Designing a minibinder against UPF0102 protein BZY87_04015

The starting design was a helical minibinder of 77 residues that could not be placed reliably on its target, the UPF0102 protein BZY87_04015 from Chloroflexota. All structures and effects on binding described here were computed predictions, not measurements.

Target sequence: MPTPRTKLGDWGEEQAVGFLKEKGYEIVATNYRCKYGEVDIVAMDGEELVFAEVRTRRPGNFGTPEESVSKHKLRRLMATCQDYLQNSGQENKQWWVDLISVRLEKGRSKIPKVERIDHLKHVLQQ

Starting binder sequence: MSPKEKNKEAQKQVKKAMKKTKDPKKRERLKRALERLKELKEDEDYKDDLQDVLIMIYYIALDIPDIADFFESFFNQ

Structure prediction before any mutation:
């Protein structure tokens, strides 16, 4: 079963998509899902395929369940990336997994606002 | 464990991972992560910046079980 998504998480992914577009990436898919799991963003950096995982963080809310990591979650991510590669005929392409950290401004506004986005490139490959 | 102590221990674990991996590209990514840990500024963002690097290392070292287990314990406290 797919993991339920939060509205803040959806918004954070939209911010990450905009960020990648500004850096010249081509967005190929968002929220790619298969029987193994899901990946937030599929993009192209020139000829290289990039699977981006987005983590959206409020100030002071570290270690929440939404921010936990585990070997099981990462295995499902890798299996999902492999599924995408197979179904798109791109098994032989150079590809990466990147992390995108979207940090929100402090404050109590109803509308979230980005303080900064950190792009941690090439955390995984195959 | 304080953020500074976590950083120090994380650096030790990254060095272990660099010795264990046989993949030179993974070793280079671990080297860059080690440099990031050393370069972190102890300002108001230090704890958050450290957390991002720790997550990055966990992803890099996923297939090195002892190392991955160590970093997973940092996140699930």
């Amino acid at each position: 079963m797919p993991t339920p998504r939060t509205k803040l998480g959806d918004w954070g992914e939209e911010q990450a998509v905009g960020f990648l577009k500004e850096k010249g990436y081509e967005i190929v898919a968002t929220n790619y899902r298969c029987k193994y799991g899901e990946v937030d963003i599929v993009a192209m950096d020139g000829e290289e395929l990039v699977f981006a995982e987005v983590r959206t963080r409020r100030p002071g809310n570290f270690g929440t369940p939404e921010e936990s990591v585990s070997k099981h979650k990462l295995r499902r991510l890798m299996a999902t990336c492999q599924d995408y590669l197979q179904n798109s005929g791109q098994e032989n392409k150079q590809w990466w997994v990147d992390l995108i950290s979207v940090r929100l401004e402090k404050g109590r506004s109803k509308i979230p606002k980005v303080e900064r986005i950190d792009h941690l490139k090439h955390v995984l490959q195959q | 464990m304080s953020p500074k102590e976590k950083n120090k221990e994380a650096q030790k674990q990254v060095k272990k991972a660099m010795k264990k991996t046989k993949d030179p590209k993974k070793r280079e990514r671990l080297k860059r992560a080690l440099e990031r840990l050393k370069e972190l500024k102890e300002d108001e963002d230090y704890k958050d910046d450290l957390q991002d690097v720790l997550i990055m290392i966990y992803y890099i070292a996923l297939d090195i079980p002892d190392i991955a287990d160590f970093f997973e314990s940092f996140f699930n406290q």

Each trial made one or more substitutions in the parent sequence, meaning the best design up to that point, and was compared with it. Substitutions were always in the binder, and residues of the target are identified as such.

Trial 1. K25→Q left predicted binding about the same. The substitution exchanged a positive charge in helix 2 for a neutral amide. Neither version had a dependable position on the target, and the starting design remained the parent sequence.

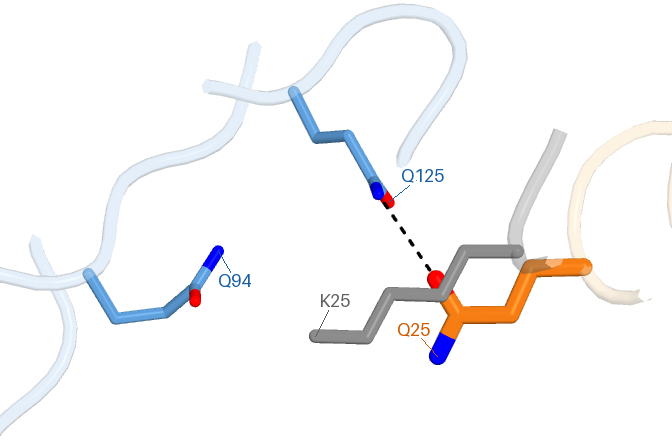
K25→Q, with the old side chain in gray, the new one in orange, and target residues Q94 and Q125 in blue. Throughout, dashed lines are the polar contacts of just the one model drawn; some don't hold up in repeat predictions, and the text doesn't count them.

Trial 2. Y59→F + D69→Y was predicted to be harmful and was dropped. The pair removed a hydroxyl from helix 3 and replaced an acid in helix 4 with an aromatic ring. With the binder's placement still uncertain, no contact could explain the decline.

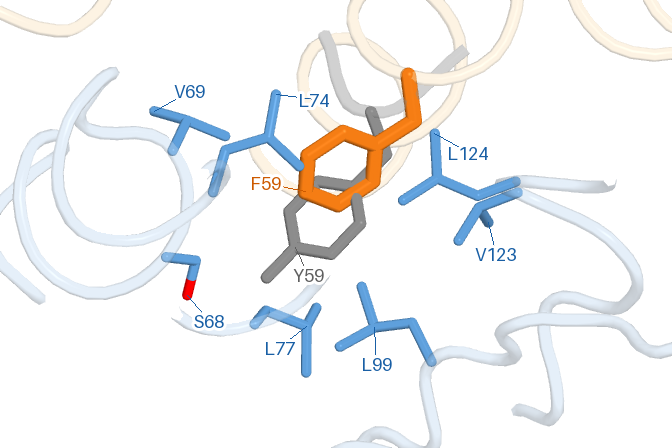
Y59→F, shown with target residues including V69, L74, L77, L99, V123 and L124.

Trial 3. With I55→G, predicted affinity was lower, so I55 stayed. Glycine removes a branched hydrophobic side chain and tends to destabilize helices. Either effect on helix 3 might have been responsible, but there was no trustworthy model of the complex to distinguish them.

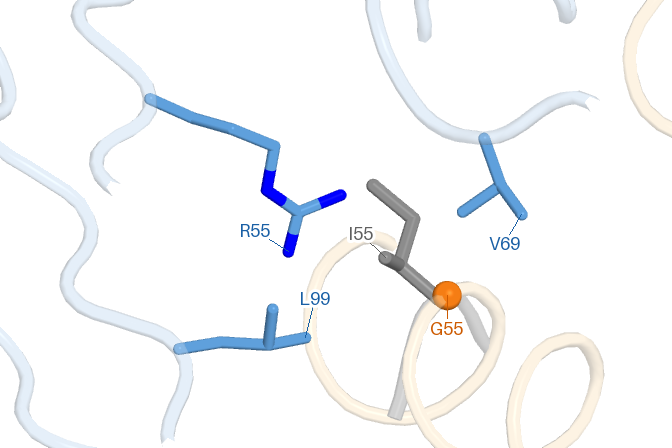
I55→G, shown with target R55, V69 and L99.

Trial 4. D48→T + M56→Y + Y59→L gave weaker predicted binding and was not kept. Helix 3 lost a negative charge, gained a ring at position 56 and lost one at position 59. The docking remained unresolved, as did the cause.

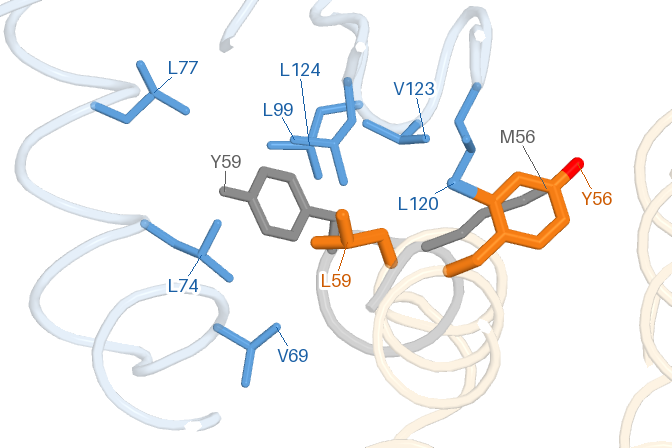
Y59→L and M56→Y, with target residues including L74, L99, L120 and V123.

Trial 5. Y58→F was predicted to be helpful and entered the parent sequence. The binder now took up a well-defined position, with F58 in helix 3 resting against target V69, S70, K71 and L74. Only a hydroxyl had been removed, which suggested that this patch preferred a wholly nonpolar ring, perhaps because burying a hydroxyl without a hydrogen-bond partner is costly.

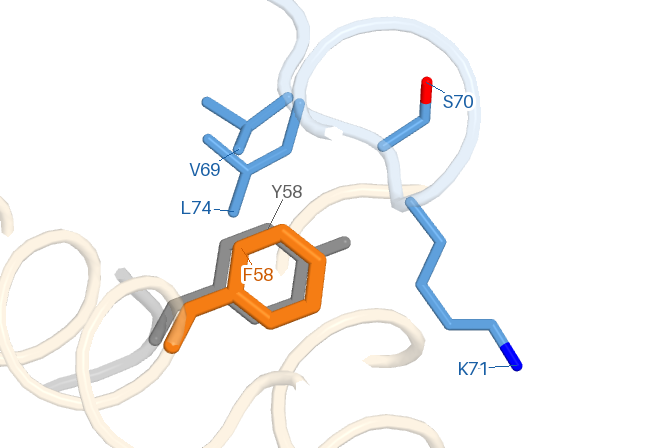
Y58→F, shown with target V69, S70, K71 and L74.

Trial 6. After E44→D + Y59→R + N76→M, predicted affinity was far lower, and the set was discarded. In the parent sequence, loop residue E44 formed a salt bridge with target K106, N76 in helix 4 grazed target V69, and Y59 nestled among target L74, L77, V97, L99, V123 and L124. The variant no longer docked reliably. Putting a charged arginine into that hydrophobic cluster was a plausible cause, though it was not tested alone.

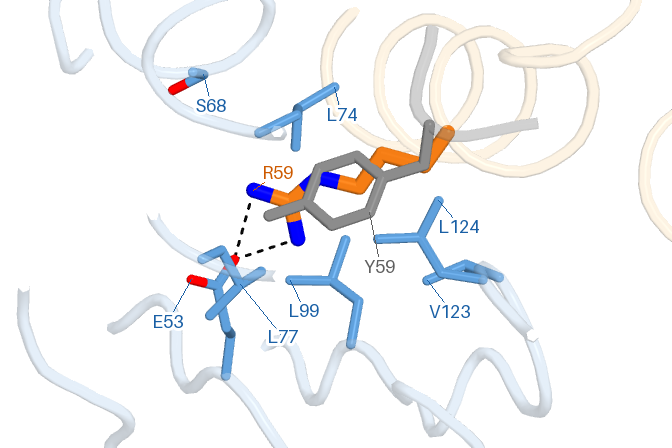
Y59→R, with target residues including E53, L74, L77, L99, V123 and L124.

Trial 7. K25→G + Q51→E made predicted binding stronger, and both were carried forward. Position 25 had no persistent contact with the target before or after. In helix 3, Q51 had only brushed target R55 and R57, whereas E51 formed a salt bridge with R57, although binder D48 lost its backbone hydrogen bond to that arginine. Placing an acid beside these basic residues probably helped, but a contribution from G25 could not be excluded.

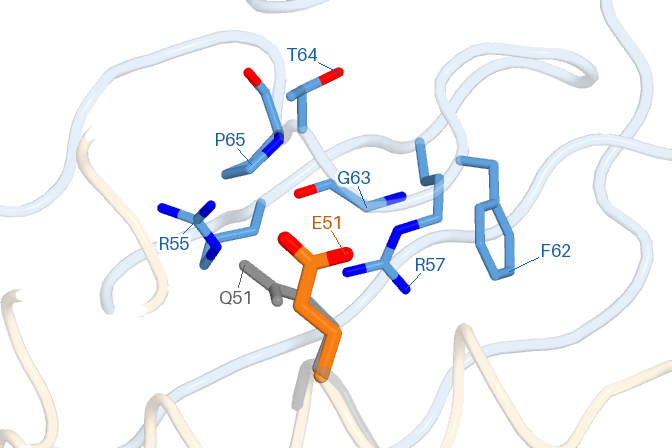
Q51→E, with target residues including R55, R57 and F62.

Trial 8. K47→E + F58→A + P65→V lowered predicted affinity and was set aside. Position 47 in helix 3 lay against target F62 with either charge, and V65 in helix 4 picked up a marginal contact with target K71. Of the patch that F58 had covered, A58 only just reached target V69. Lost ring packing seemed the likeliest explanation, despite gains elsewhere: D48 recovered its backbone bond to target R57, E51 met target F62, and Y59 met target L77.

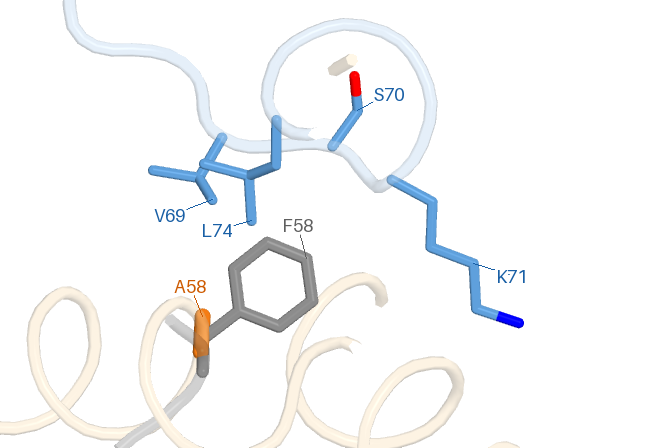
F58→A, shown with target V69, S70, K71 and L74.

Trial 9. R29→Y + E51→Q + D69→P was predicted to be very harmful and was not retained. R29 in helix 2 had leaned on target H122 and Q125, while E51 and D69 had formed salt bridges with target R57 and K71, respectively. The variant had no dependable placement. Losing both acids, putting proline in helix 4 and replacing a flexible arginine with a ring could each have contributed.

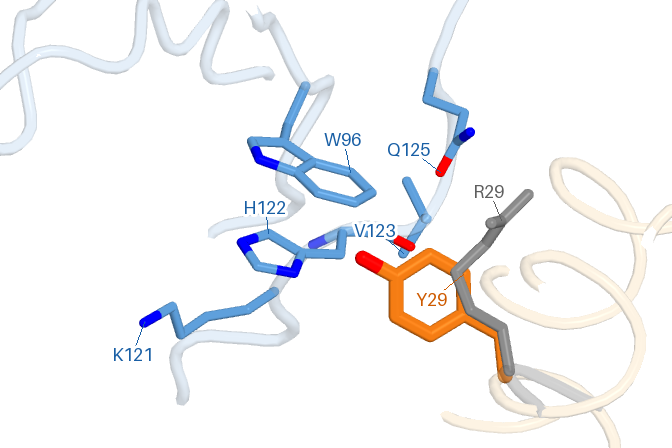
R29→Y, with the variant laid onto the earlier design's pose, beside target W96, K121, H122, V123 and Q125.

Trial 10. For D49→E + E51→Q + F58→V, predicted binding was much weaker, and the parent sequence stood. D49 in helix 3 had bridged to target R103 and R116 while lying near the like-charged target D118, and the longer E49 kept only the R116 bridge. Q51 gave up the salt bridge to target R57, and V58 reached only target V69. R29 also left target Q125, and D48 lost its backbone bond to target R103. Charge pairing and packing eroded together, so no single substitution could be blamed.

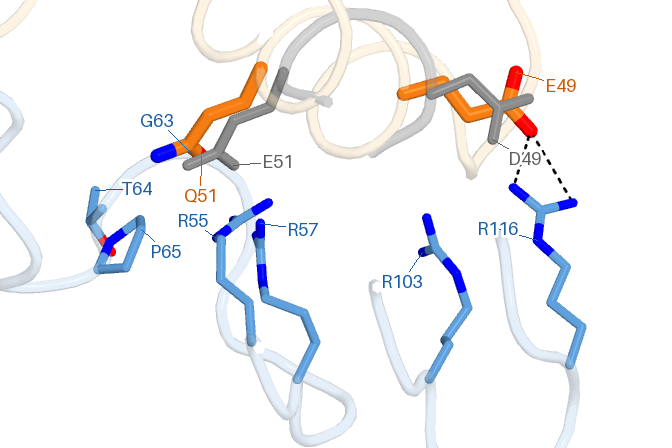
E51→Q and D49→E, with target residues including R55, R57, R103 and R116.

Trial 11. R29→Q + D48→K + Y59→F sharply lowered predicted affinity and was rejected. Q29 still touched target Q125 and hydrogen-bonded to the backbone of target H122, while F59 kept the tyrosine's hydrophobic neighbours and added target L77. K48, however, lost the aspartate's salt bridge with target R57 and its backbone bond to target R103, and lay against both arginines. That charge reversal on a positive surface was the most plausible source of harm.

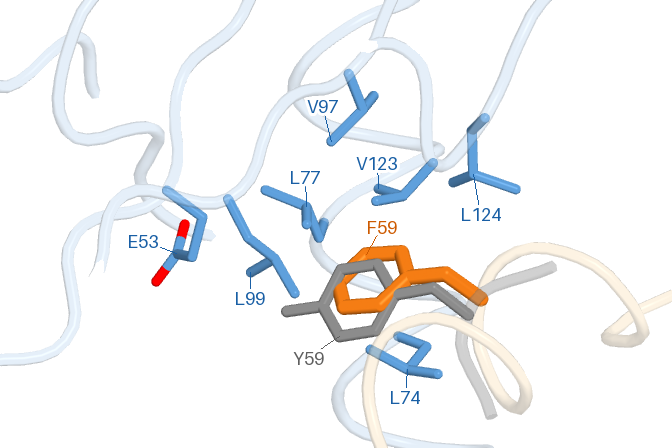
Y59→F, with target residues including L74, L77, V97, L99, V123 and L124.

Trial 12. With D52→E + F58→T, predicted binding was far weaker, and neither was kept. D52 in helix 3 had paired with target R57 and R103, hydrogen-bonded to target S101 and touched target L120. E52 held on to R57 and S101 but lost the other partners, and the small, polar T58 contacted only target V69. Nearby packing shifted too, with E72 leaving target K71 and E51 reaching target F62. Both the length of the acid and the missing ring may have mattered.

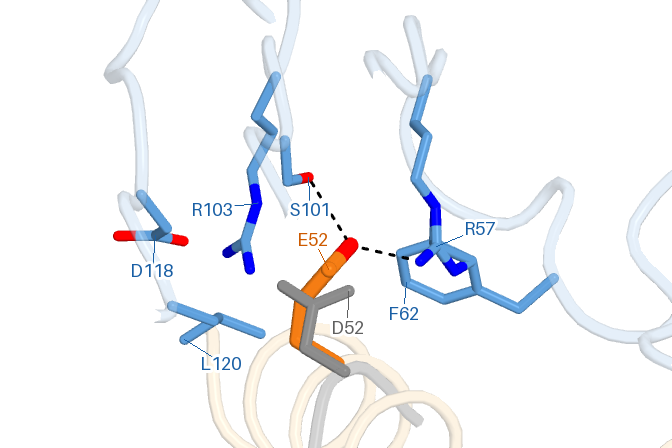
D52→E, with target residues including R57, S101, R103, D118 and L120.

Trial 13. R36→K + K47→D was predicted to be harmless but brought no gain, so the parent sequence was unchanged. Position 36 in helix 2 lost its faint contact with target H119 and L120, and position 47 came away from target F62. These contacts apparently contributed little in this background.

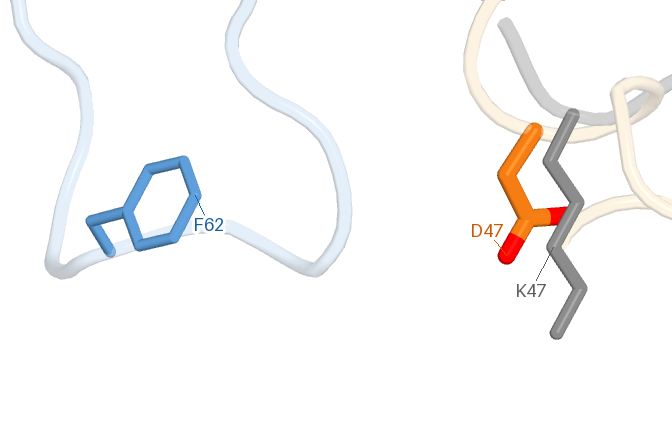
K47→D, shown with target F62.

Trial 14. D45→Y made little difference to predicted affinity and was not adopted in this trial. At the start of helix 3, D45 had formed a salt bridge with target R116 but sat close to the negative charge of target E115. Y45 instead lay against target R103 and E115. Elsewhere, R36 gained a bond to the backbone of target H119, D52 bridged to target R55, R29 traded target Q125 for W96, and D48 lost its backbone bond to target R103. Gains and losses appeared to cancel.

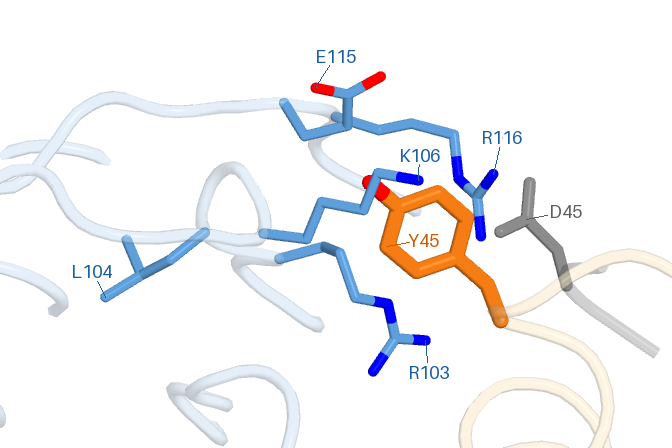
D45→Y, shown with target R103, L104, K106, E115 and R116.

Trial 15. D45→Y + I57→V + L62→E gave much higher predicted affinity, and all three joined the parent sequence. Y45 again gave up the bridge to target R116, but here it packed against target P59 as well as R103 and E115, and hydrogen-bonded to the backbone of target L104. Position 57 in helix 3 had no lasting target contact in either form, and loop position 62 kept target L74 while losing K71. R36 engaged target H119 and L120, R29 shifted its packing from target Q125 to W96, D52 was no longer close to target D118, and Y59 lost target L99. Since D45→Y alone had been neutral, the gain seemed to need one or both of the other substitutions, whose own contacts did not explain it.

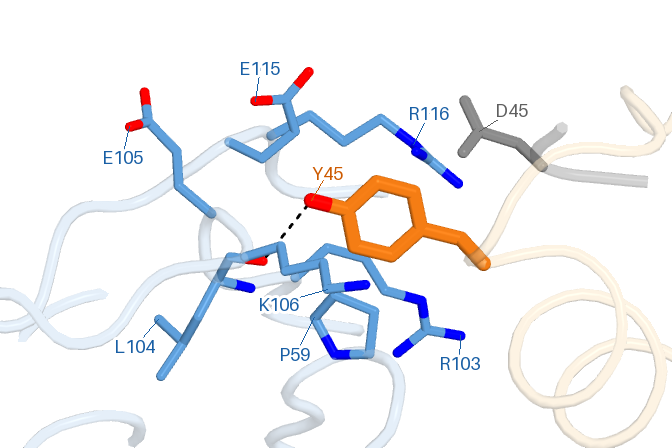
D45→Y, with target residues including P59, R103, L104, E115 and R116.

Trial 16. R29→T + D48→Q weakened predicted binding and was dropped. R29 had lain against target W96 and H122, hydrogen-bonding to target Q125 and the H122 backbone, whereas the short T29 merely skimmed target K121 and H122. Q48 stayed against target R57 but exchanged the bond to target R103 for one to the backbone of target R58. Although Y59 regained target L99, the polar links from R36, E51 and D52 to target H119, R55 and R103, respectively, disappeared. The pair seemed to have loosened the wider polar network.

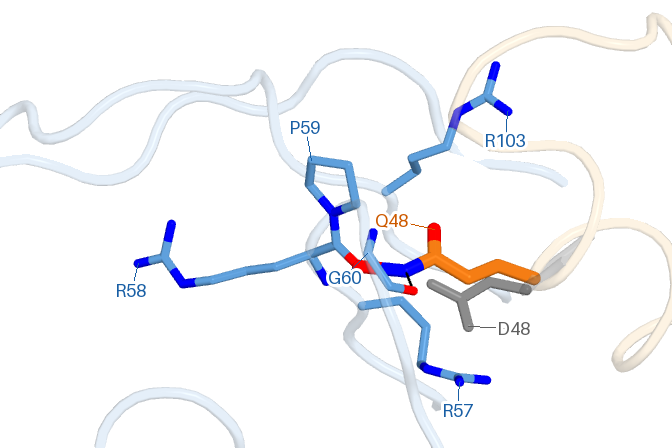
D48→Q, shown with target R57, R58, P59, G60 and R103.

Trial 17. R29→D + M56→G + F58→L was predicted to be severely harmful and was not carried forward. The substitutions reversed the charge beside target W96 and H122, removed the methionine that had covered target L120 and V123, and took away the ring next to target V69 and L74. The binder could no longer be placed with confidence. Any of these losses, or the flexibility of glycine in helix 3, might have been responsible.

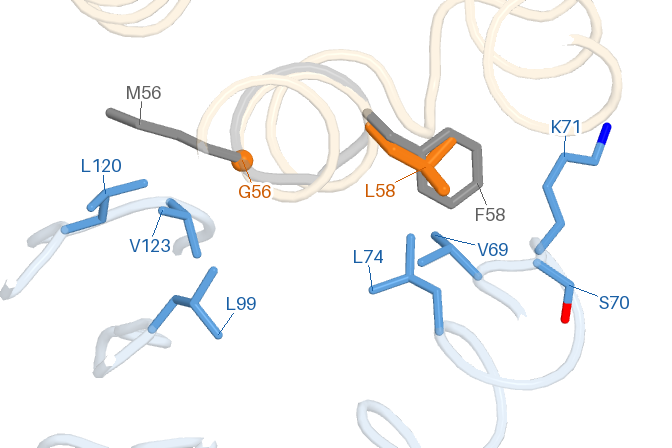
F58→L and M56→G, with target residues including V69, K71, L74, L120 and V123.

The best design overall came from trial 15 and carried K25→G + D45→Y + Q51→E + I57→V + Y58→F + L62→E. Its predicted binding was far stronger than that of the starting design, and its interface was modelled with confidence.

Final binder sequence: MSPKEKNKEAQKQVKKAMKKTKDPGKRERLKRALERLKELKEDEYYKDDLEDVLIMVFYIAEDIPDIADFFESFFNQ

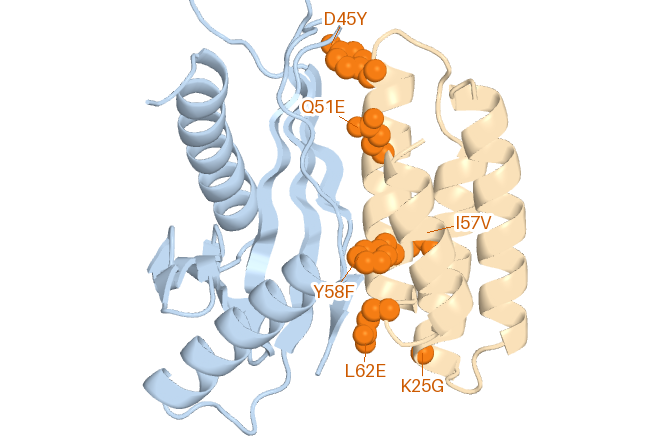
The whole final complex, with the target in pale blue, the binder in pale orange and the side chains that differ from the start as orange spheres.

The predictions favored a binder whose helix 3 offered an acidic stretch followed by a hydrophobic one. In the acidic stretch, D48 lay against target R57, D49 paired with target R103 and R116, E51 with target R55, and D52 with target R55 and R103. Just ahead of them, Y45 fitted against target P59, R103 and E115, though it was part of a predicted gain only alongside V57 and E62.

In the hydrophobic stretch, the predictions favored large, mostly nonpolar side chains: I55 against target V69 and L99, M56 against target L120 and V123, F58 against target V69 and L74, and Y59 among target L74, L77, V123 and L124. Phenylalanine over tyrosine at 58 and isoleucine over glycine at 55 were the preferences supported by single substitutions. Around this core, I60 made a backbone hydrogen bond with target V123, the long R29 reached target W96, H122 and Q125, and helix 4 set D69, E72 and F75 against target residues V69 to K71.

The predictions disfavored designs that neutralized, reversed or lengthened the acids at positions 48, 49, 51 and 52, removed the ring at 58, put a charge at 59 or glycine at 55 or 56, or replaced R29 or D69. Most of those substitutions were tried only in combination, so their individual costs remained inferences.